# A nanobody against a putative transcriptional regulator from Acidilobales

The starting design is a nanobody (VHH) that lies across a helical surface and the neighbouring strands of its target, a putative transcriptional regulator from Acidilobales.

Target: MSENIPTKEGIYERDKVLYVIGPKAIAKVSSALASDTRAKILSILQKGPADLEDLANLVNQSKANVSSQIRRLEEVDIVRSKYSPGQRGIKKIVELMVNKMVMVISPDKMQEAQEKDLI

Starting design: QVQLVETGGGLVQPGGSLRLSCTASGFTFDPGLEYWVRQAPGKGLEWLSGIVGDDSFISYARSVKGRFTISRDNAKNTLYLQMNSLQPDDTAVYFCVKLGGGGSFLEIEYYWGQGTQVTVSS

This is the structural model for those sequences.
């Protein structure tokens, strides 16, 4: 059974879908996406998980810069990073948490509609 | 089974050019993440250039930008590296690498070719 779309303002990740509910949440997510570098990172990650070194090489930025870009995407639950065992110690690996976003501008009107349907 | 085969290496004089090819076989080719690396004698791996998807972007390491050109022909399942203005310190074994895509953090698959020797000497 699918869950209902959240009606309270916020950012919610459920079943690989990012629900961005209300104007403040939309502004926060949109700000995190408004970057050429972060768009390139997402283009890479849609092909599968990638380690930090490959990301840095492909976007032609330092590891430190890319790590900062990844954190900005993590703050809105679009990507996730984990450390994994590698041949030369521990690698930082990044993957998409979501493949779809649903943005709801007016959650109050959705909540009113849902309450009326219960009648 | 995925196999990558590099060709096009050889001996060239300083200032010369070579075109490396990397042909994938053993599955339906999906354009994705491919790149070239090299290993000079007694050195570690050096990342050179990568290509992302069909309609994405290309990136070059600073050491080869302007001299090397990466390209891909998806109909032939072939990745290319055109190398111009070659110098003795470009002498190395050159490898193509393809990431398998998909899966979890622990299932990143890397496919490597056998490598092709490039020697720049007069």
């Amino acid at each position: 059974m699918s869950e209902n779309i959240p009606t309270k303002e916020g950012i919610y990740e459920r079943d690989k879908v990012l629900y961005v509910i209300g104007p403040k949440a939309i502004a926060k997510v949109s700000s995190a996406l408004a970057s050429d570098t972060r768009a390139k990172i997402l283009s890479i990650l849609q092909k599968g998980p990638a380690d930090l070194e490959d990301l840095a090489n492909l976007v032609n930025q330092s590891k430190a810069n890319v790590s900062s870009q990844i954190r900005r995407l993590e703050e809105v639950d679009i990507v996730r990073s984990k450390y994994s065992p590698g041949q030369r110690g521990i690698k930082k690996i990044v993957e998409l948490m979501v493949n779809k976003m649903v943005m709801v501008i007016s959650p109050d009107k959705m909540q009113e509609a849902q309450e009326k349907d219960l009648i | 089974q995925v196999q990558l085969v590099e060709t096009g290496g050889g001996l060239v004089q300083p200032g010369g050019s070579l075109r490396l090819s990397c042909t994938a076989s053993g599955f339906t080719f999906d354009p994705g993440l491919e790149y070239w690396v090299r290993q000079a004698p007694g050195k570690g791996l050096e990342w050179l250039s990568g290509i992302v998807g069909d309609d994405s972007f290309i990136s070059y390491a600073r050491s080869v930008k302007g001299r090397f050109t990466i390209s891909r022909d998806n109909a032939k399942n072939t990745l290319y590296l055109q190398m111009n203005s070659l110098q003795p310190d470009d002498t190395a074994v050159y490898f193509c690498v393809k990431l398998g895509g998909g899966g979890s953090f622990l299932e990143i698959e890397y496919y490597w070719g056998q490598g092709t020797q490039v020697t720049v000497s007069s």

Numbering runs sequentially along each chain and follows no antibody scheme. Every structure and every change in binding described here is a computer prediction, with nothing measured at the bench.

On the helical side, the binder's Leu33 (CDR1), Val52 and Phe57 (CDR2) gather around target Ile44 and Leu58, with framework Trp47 and CDR2 Ser59 also against Leu58. Binder Tyr35 and Tyr110 hydrogen bond to target Asp54, and Tyr110 to Asp51 as well. In CDR3, Ile108 rests on target Pro49, Ala50 and Ile93, while Phe105 lies across the strands. Each trial mutates the best design so far, called the parent sequence.

## Trial 1

What happens with glycine in place of Ser59 in CDR2?

Result: Computed binding falls sharply. Ser59 sits against target Leu58 and hydrogen bonds to the backbone of Asn57 and Leu58; with glycine, the binder cannot be placed reliably. Losing the hydroxyl probably removes an anchor, and glycine may also loosen the binder's backbone.

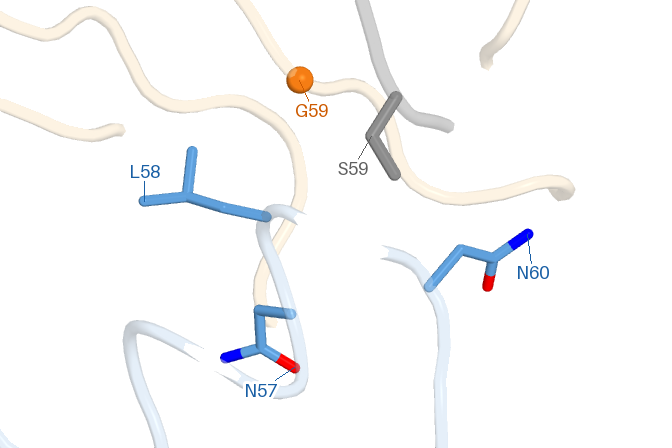
Glycine in place of Ser59 near target Asn57, Leu58 and Asn60, with the old side chain gray, the new orange and target residues blue. Only one of the repeated predictions is pictured each time, with dashes for its possible hydrogen bonds; the text goes by what most predictions agree on, which may be fewer bonds.

## Trial 2

How does the design fare with leucine in place of Pro31 in CDR1 and valine in place of Leu99 in CDR3?

Result: Computed binding holds about level, and the parent sequence stays. Pro31 only grazes target Lys47, and leucine extends that light touch to Gly48 and Pro49. Either residue at 99 just brushes target Asp54. Nearby, binder Leu33 trades target Ile44 for Asp54, and Val52 picks up Lys47. Both mutations seem too peripheral to matter much.

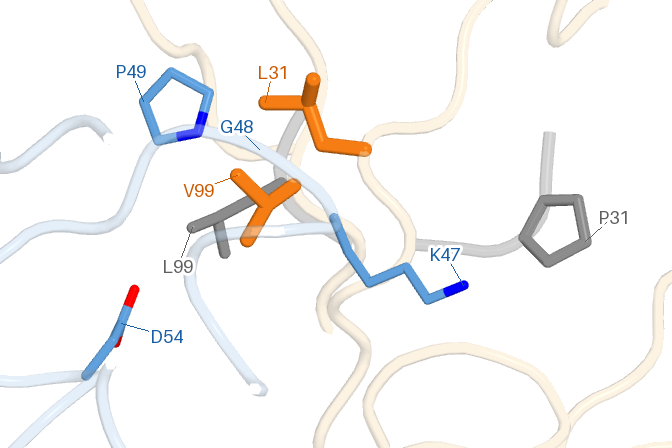
Leucine in place of Pro31 and valine in place of Leu99, overlaid near target Lys47, Gly48, Pro49 and Asp54.

## Trial 3

What does serine in place of Val52 in CDR2 do?

Result: Computed binding goes down steeply. Valine nestles against target Ile44 and Leu58, whereas the serine variant has no dependable predicted pose. A small polar side chain is probably a poor cover for these hydrophobic residues.

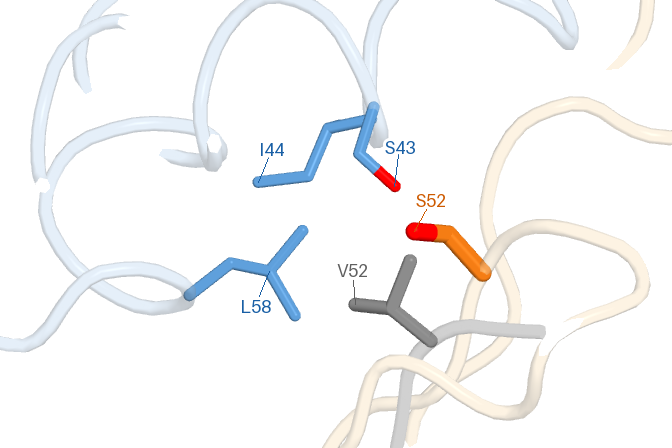
Serine in place of Val52, beside target Ser43, Ile44 and Leu58.

## Trial 4

Suppose we have lysine in place of Gly50 in CDR2 and phenylalanine in place of Tyr110 in CDR3: what follows?

Result: There is a large drop in computed binding, and no trustworthy pose. Gly50 lies just within reach of target Leu58, so lysine may force bulk and charge into a tight space. Phenylalanine lacks the hydroxyl that Tyr110 offers to target Asp51 and Asp54. Either mutation could be responsible.

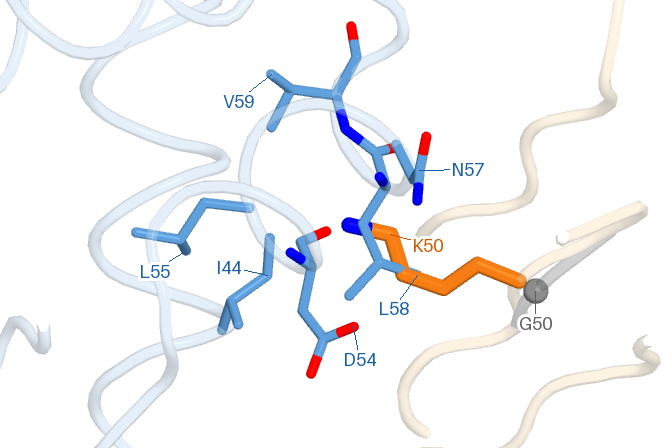
Lysine in place of Gly50, overlaid near target Ile44, Asp54, Leu55, Asn57, Leu58 and Val59.

## Trial 5

What about serine in place of Gly102 in CDR3?

Result: Computed binding is essentially unchanged, so glycine stays. It skims target Lys47, Gly48 and Pro49, while serine skims only Pro49. There appears to be room for a small side chain, but little for it to hold.

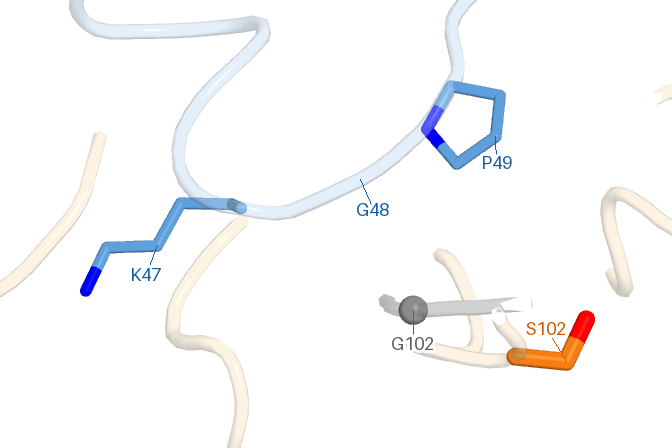
Serine in place of Gly102, near target Lys47, Gly48 and Pro49.

## Trial 6

How does tryptophan in place of Phe57 in CDR2 compare?

Result: Computed binding goes down. Phe57 lies against target Lys40, Ile44 and Leu58, and with tryptophan the binder's placement becomes uncertain. Both side chains are aromatic, so the larger ring system may simply fit this patch less well.

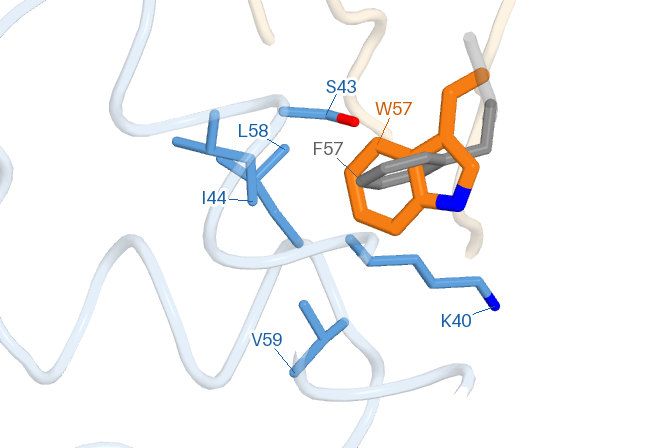
Tryptophan in place of Phe57, with target Lys40, Ser43, Ile44, Leu58 and Val59.

## Trial 7

What should we expect from aspartate in place of Ile108 in CDR3?

Result: Computed binding drops heavily, and no convincing complex emerges. Isoleucine covers a nonpolar surface made by target Pro49, Ala50 and Ile93. Aspartate would bury a charge there, close to the target's own negative Asp51, which plausibly accounts for the loss.

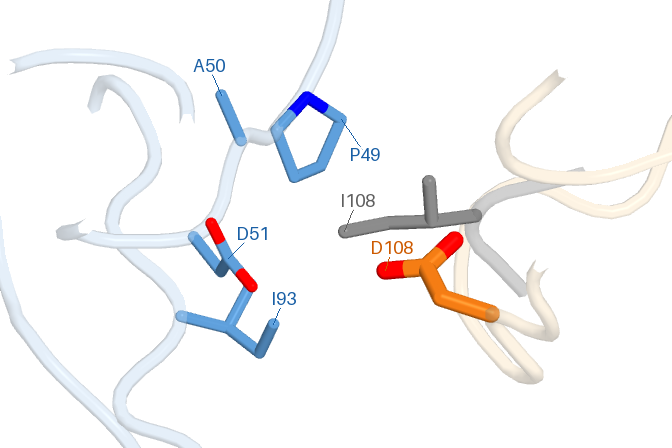
Aspartate in place of Ile108, among target Pro49, Ala50, Asp51 and Ile93.

## Trial 8

What comes of phenylalanine in place of Leu106 in CDR3?

Result: Computed binding goes up, and this variant becomes the parent sequence. Leu106 has no consistent contact with the target. Phenylalanine spreads over target Arg80, Ser81, Lys82, Ile93 and Glu95, and its backbone hydrogen bonds to Glu95. A flat ring probably suits these strands because Ile93 and the carbon stems of the long charged side chains offer a broad nonpolar surface.

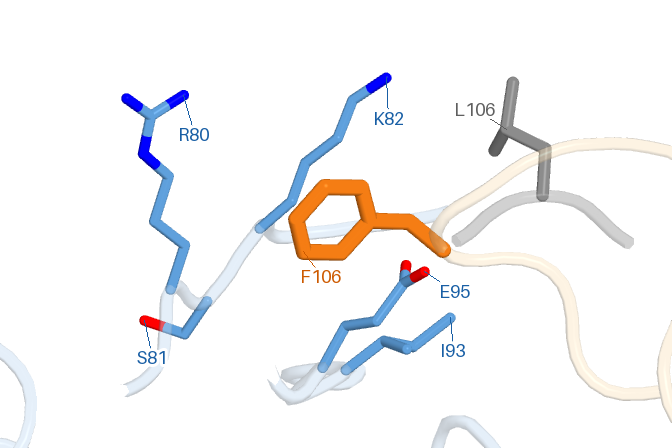
Phenylalanine in place of Leu106, overlaid near target Arg80, Ser81, Lys82, Ile93 and Glu95.

## Trial 9

Back in CDR2, what does arginine in place of Phe57 do?

Result: Computed binding goes down a long way. The ring's contacts with target Lys40, Ile44 and Leu58 give way to an unsettled pose. Arginine brings positive charge to a hydrophobic patch beside a lysine, which may be why the drop is steeper than with tryptophan.

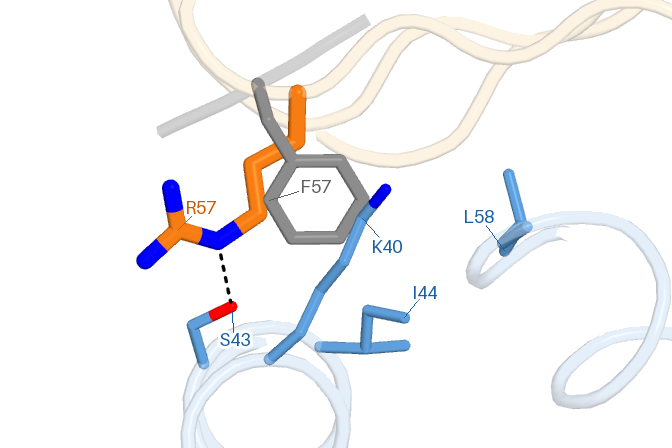
Arginine in place of Phe57, beside target Lys40, Ser43, Ile44 and Leu58.

## Trial 10

What is the effect of glycine in place of Tyr35 in CDR1?

Result: The fall in computed binding is large. Tyr35 both leans on target Asp54 and hydrogen bonds to it, and without its side chain no reliable pose is found. Glycine likely leaves a gap and deprives the aspartate of a partner.

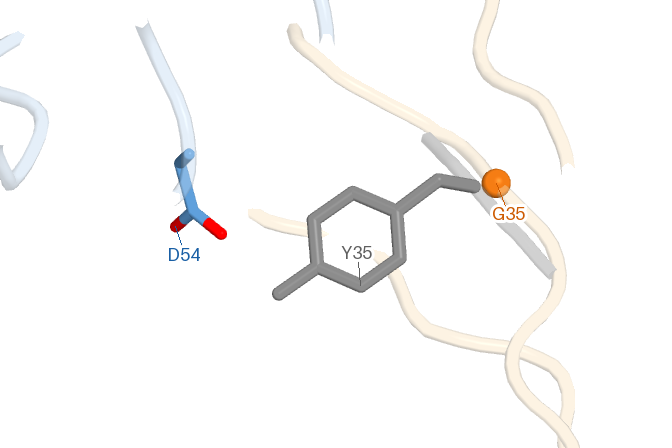
Glycine in place of Tyr35, overlaid near target Asp54.

## Trial 11

What happens with glutamine in place of Phe57 in CDR2 together with glutamate in place of Phe106 in CDR3?

Result: Computed binding plunges, and the pose is in doubt. Polar side chains replace both the ring on target Lys40, Ile44 and Leu58 and the ring on the strands. Glutamate might in principle pair with target Arg80 or Lys82, but any such attraction appears insufficient. The cost of each mutation cannot be separated.

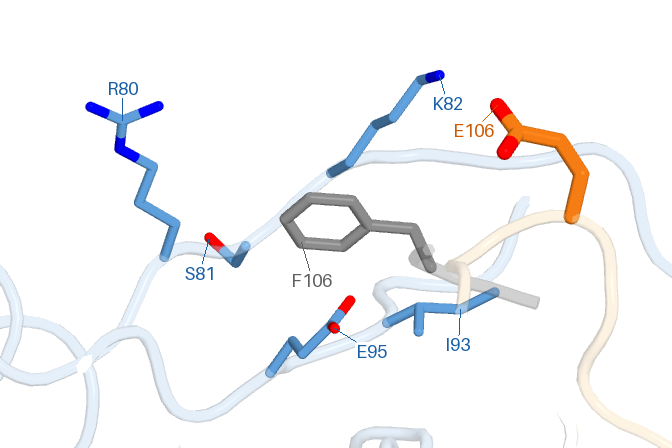
Glutamate in place of Phe106, overlaid near target Arg80, Ser81, Lys82, Ile93 and Glu95.

## Trial 12

And with isoleucine in place of Val52 in CDR2 and leucine in place of Phe106 in CDR3?

Result: Computed binding goes down sharply. Ile52 keeps valine's contacts with target Ile44 and Leu58 and adds Lys47, but Leu106 retains only Lys82 from the ring's broad footprint. Binder Tyr35 also lets go of target Asp54, and Ile108 of Asp51. Trial 8 suggests that losing the ring is part of the cause, though the bulkier Ile52 may contribute.

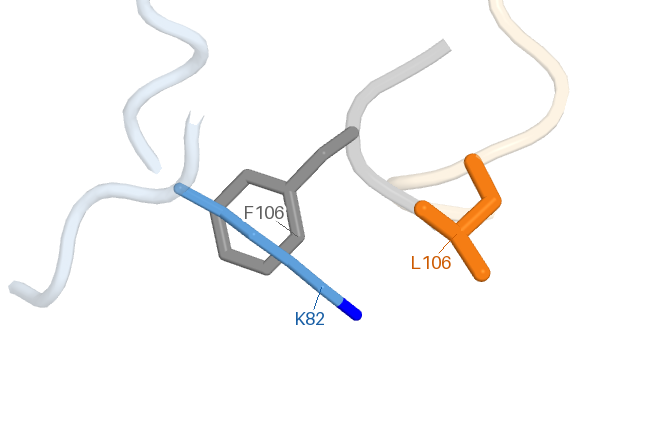
Leucine in place of Phe106, overlaid near target Lys82.

## Trial 13

How does the design respond to leucine in place of Ser59 in CDR2?

Result: Computed binding ends up far lower, with no well-defined pose. Leucine's side chain cannot reproduce serine's hydrogen bonds to the backbone of target Asn57 and Leu58. Since glycine also fares badly, the shared problem is probably the missing hydroxyl.

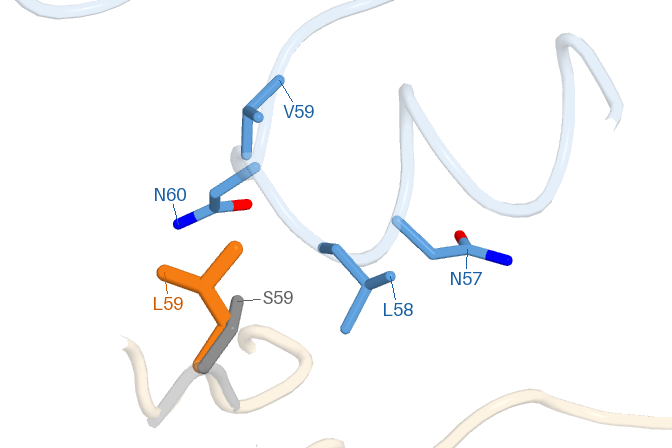
Leucine in place of Ser59, overlaid near target Asn57, Leu58, Val59 and Asn60.

## Trial 14

What follows from tyrosine in place of Gly32 in CDR1?

Result: Computed binding rises, and Tyr32 joins Phe106 in the parent sequence. Glycine makes no lasting contact, whereas tyrosine lies along target Lys47, Gly48 and Pro49 and hydrogen bonds to the Pro49 backbone. Glycine and proline tend to leave a loop's backbone accessible, which may suit a ring tipped with a hydroxyl. The gain comes even though binder Ser59 loses its hydrogen bond to target Asn57, Tyr110 its bond to Asp54, and Ile108 its contact with Asp51.

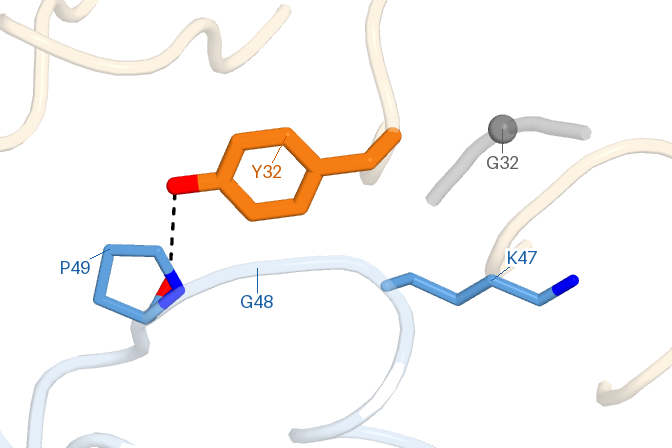
Tyrosine in place of Gly32, beside target Lys47, Gly48 and Pro49.

## Trial 15

What about glutamate in place of Phe29 in CDR1, with lysine in place of Tyr110 in CDR3?

Result: Computed binding hardly moves, and neither mutation is kept. Neither residue at 29 engages the target steadily. Lys110 replaces tyrosine's hydrogen bond to target Asp51 with salt bridges to Asp51 and Asp54. The cost of stripping water from those charges may cancel their attraction, or Glu29 may mask a gain.

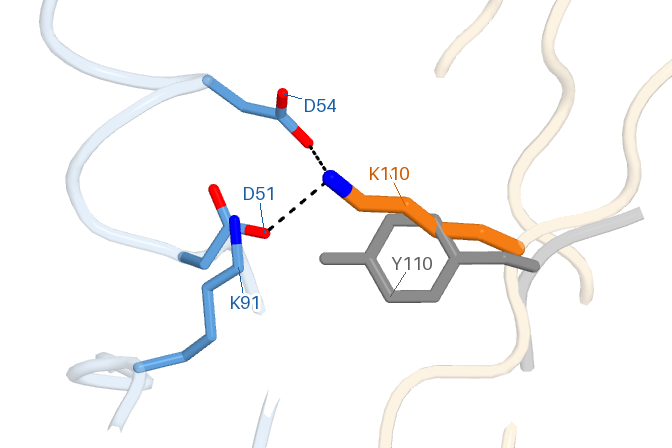
Lysine in place of Tyr110, near target Asp51, Asp54 and Lys91.

## Trial 16

What do proline in place of Phe105 and leucine in place of Glu109, both in CDR3, do together?

Result: Computed binding goes up, and both mutations enter the parent sequence. By this stage Phe105 rests on target Glu95 and Met97, while proline merely brushes Glu95. Position 109 has no steady contact before or after, so the contacts do not explain the gain. Proline might stiffen the loop beside Phe106, but neither mutation can be credited alone.

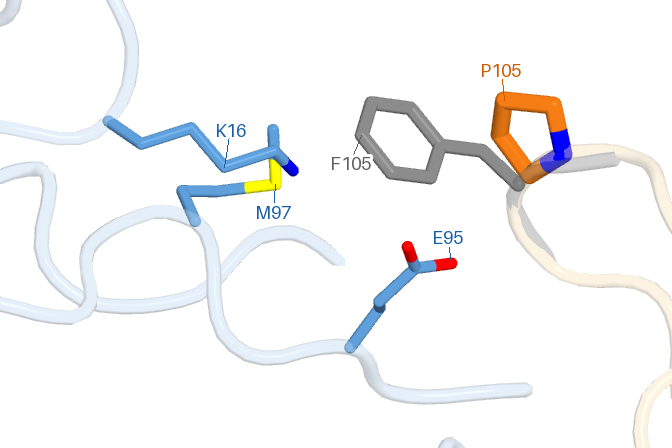
Proline in place of Phe105, with target Lys16, Glu95 and Met97.

## Trial 17

What happens now with glycine in place of Tyr32 in CDR1?

Result: Computed binding goes down, so tyrosine stays. Glycine only grazes target Lys47, giving up the ring's hold on Lys47, Gly48 and Pro49 and the backbone hydrogen bond. Elsewhere, binder Ser59 regains its bond to target Asn57 and Ile108 its contact with Asp51, while Leu33 shifts from Leu58 to Ile44 and Val52 loses Lys47. This reversal of trial 14 supports the idea that the tyrosine is worth more than the contacts it displaces.

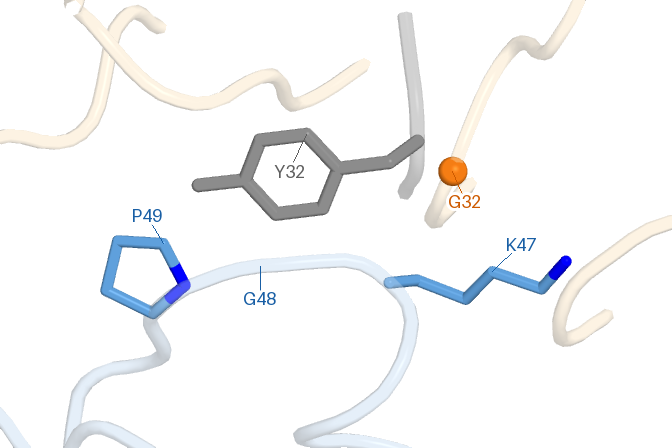
Glycine in place of Tyr32, near target Lys47, Gly48 and Pro49.

## The final design and what the target wants

The best design is the one from trial 16. It has tyrosine in place of Gly32, proline in place of Phe105, phenylalanine in place of Leu106 and leucine in place of Glu109. Its computed binding is far above that of the starting design, and its interface is predicted with confidence.

Final design: QVQLVETGGGLVQPGGSLRLSCTASGFTFDPYLEYWVRQAPGKGLEWLSGIVGDDSFISYARSVKGRFTISRDNAKNTLYLQMNSLQPDDTAVYFCVKLGGGGSPFEILYYWGQGTQVTVSS

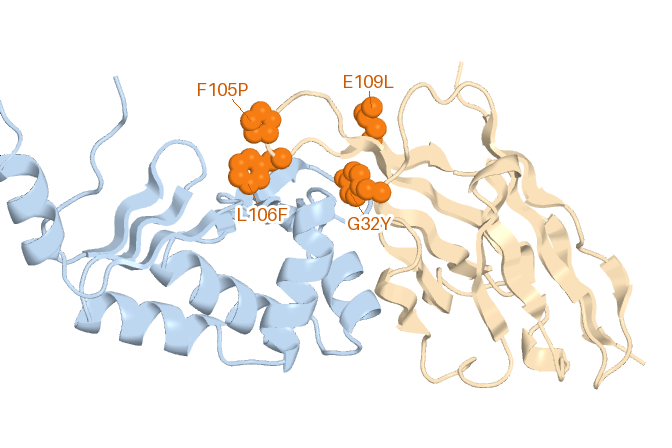
The whole final complex, with the target pale blue, the binder pale orange and side chains that differ from the start as orange spheres.

The predictions favor closely fitted nonpolar cover for target Ile44 and Leu58, supplied by binder Val52 and Phe57, and a hydrophobic residue such as Ile108 over target Pro49, Ala50 and Ile93. They also favor aromatic rings that widen the interface: Phe106 on the target's strands and Tyr32 along target Lys47 to Pro49.

The favored polar anchors are binder Tyr35, bonded to target Asp54, and Ser59, which in the final design bonds to the backbone of target Leu58 and to Asn60. Position 110 appears to accept either tyrosine or lysine facing the target's aspartates. Binder Pro105 and Leu109 are supported only as a pair.

The predictions argue against polar or charged side chains at binder positions 52, 57 and 108, a larger ring at 57, losing the hydroxyl at 59, and removing the rings at 32, 35 or 106.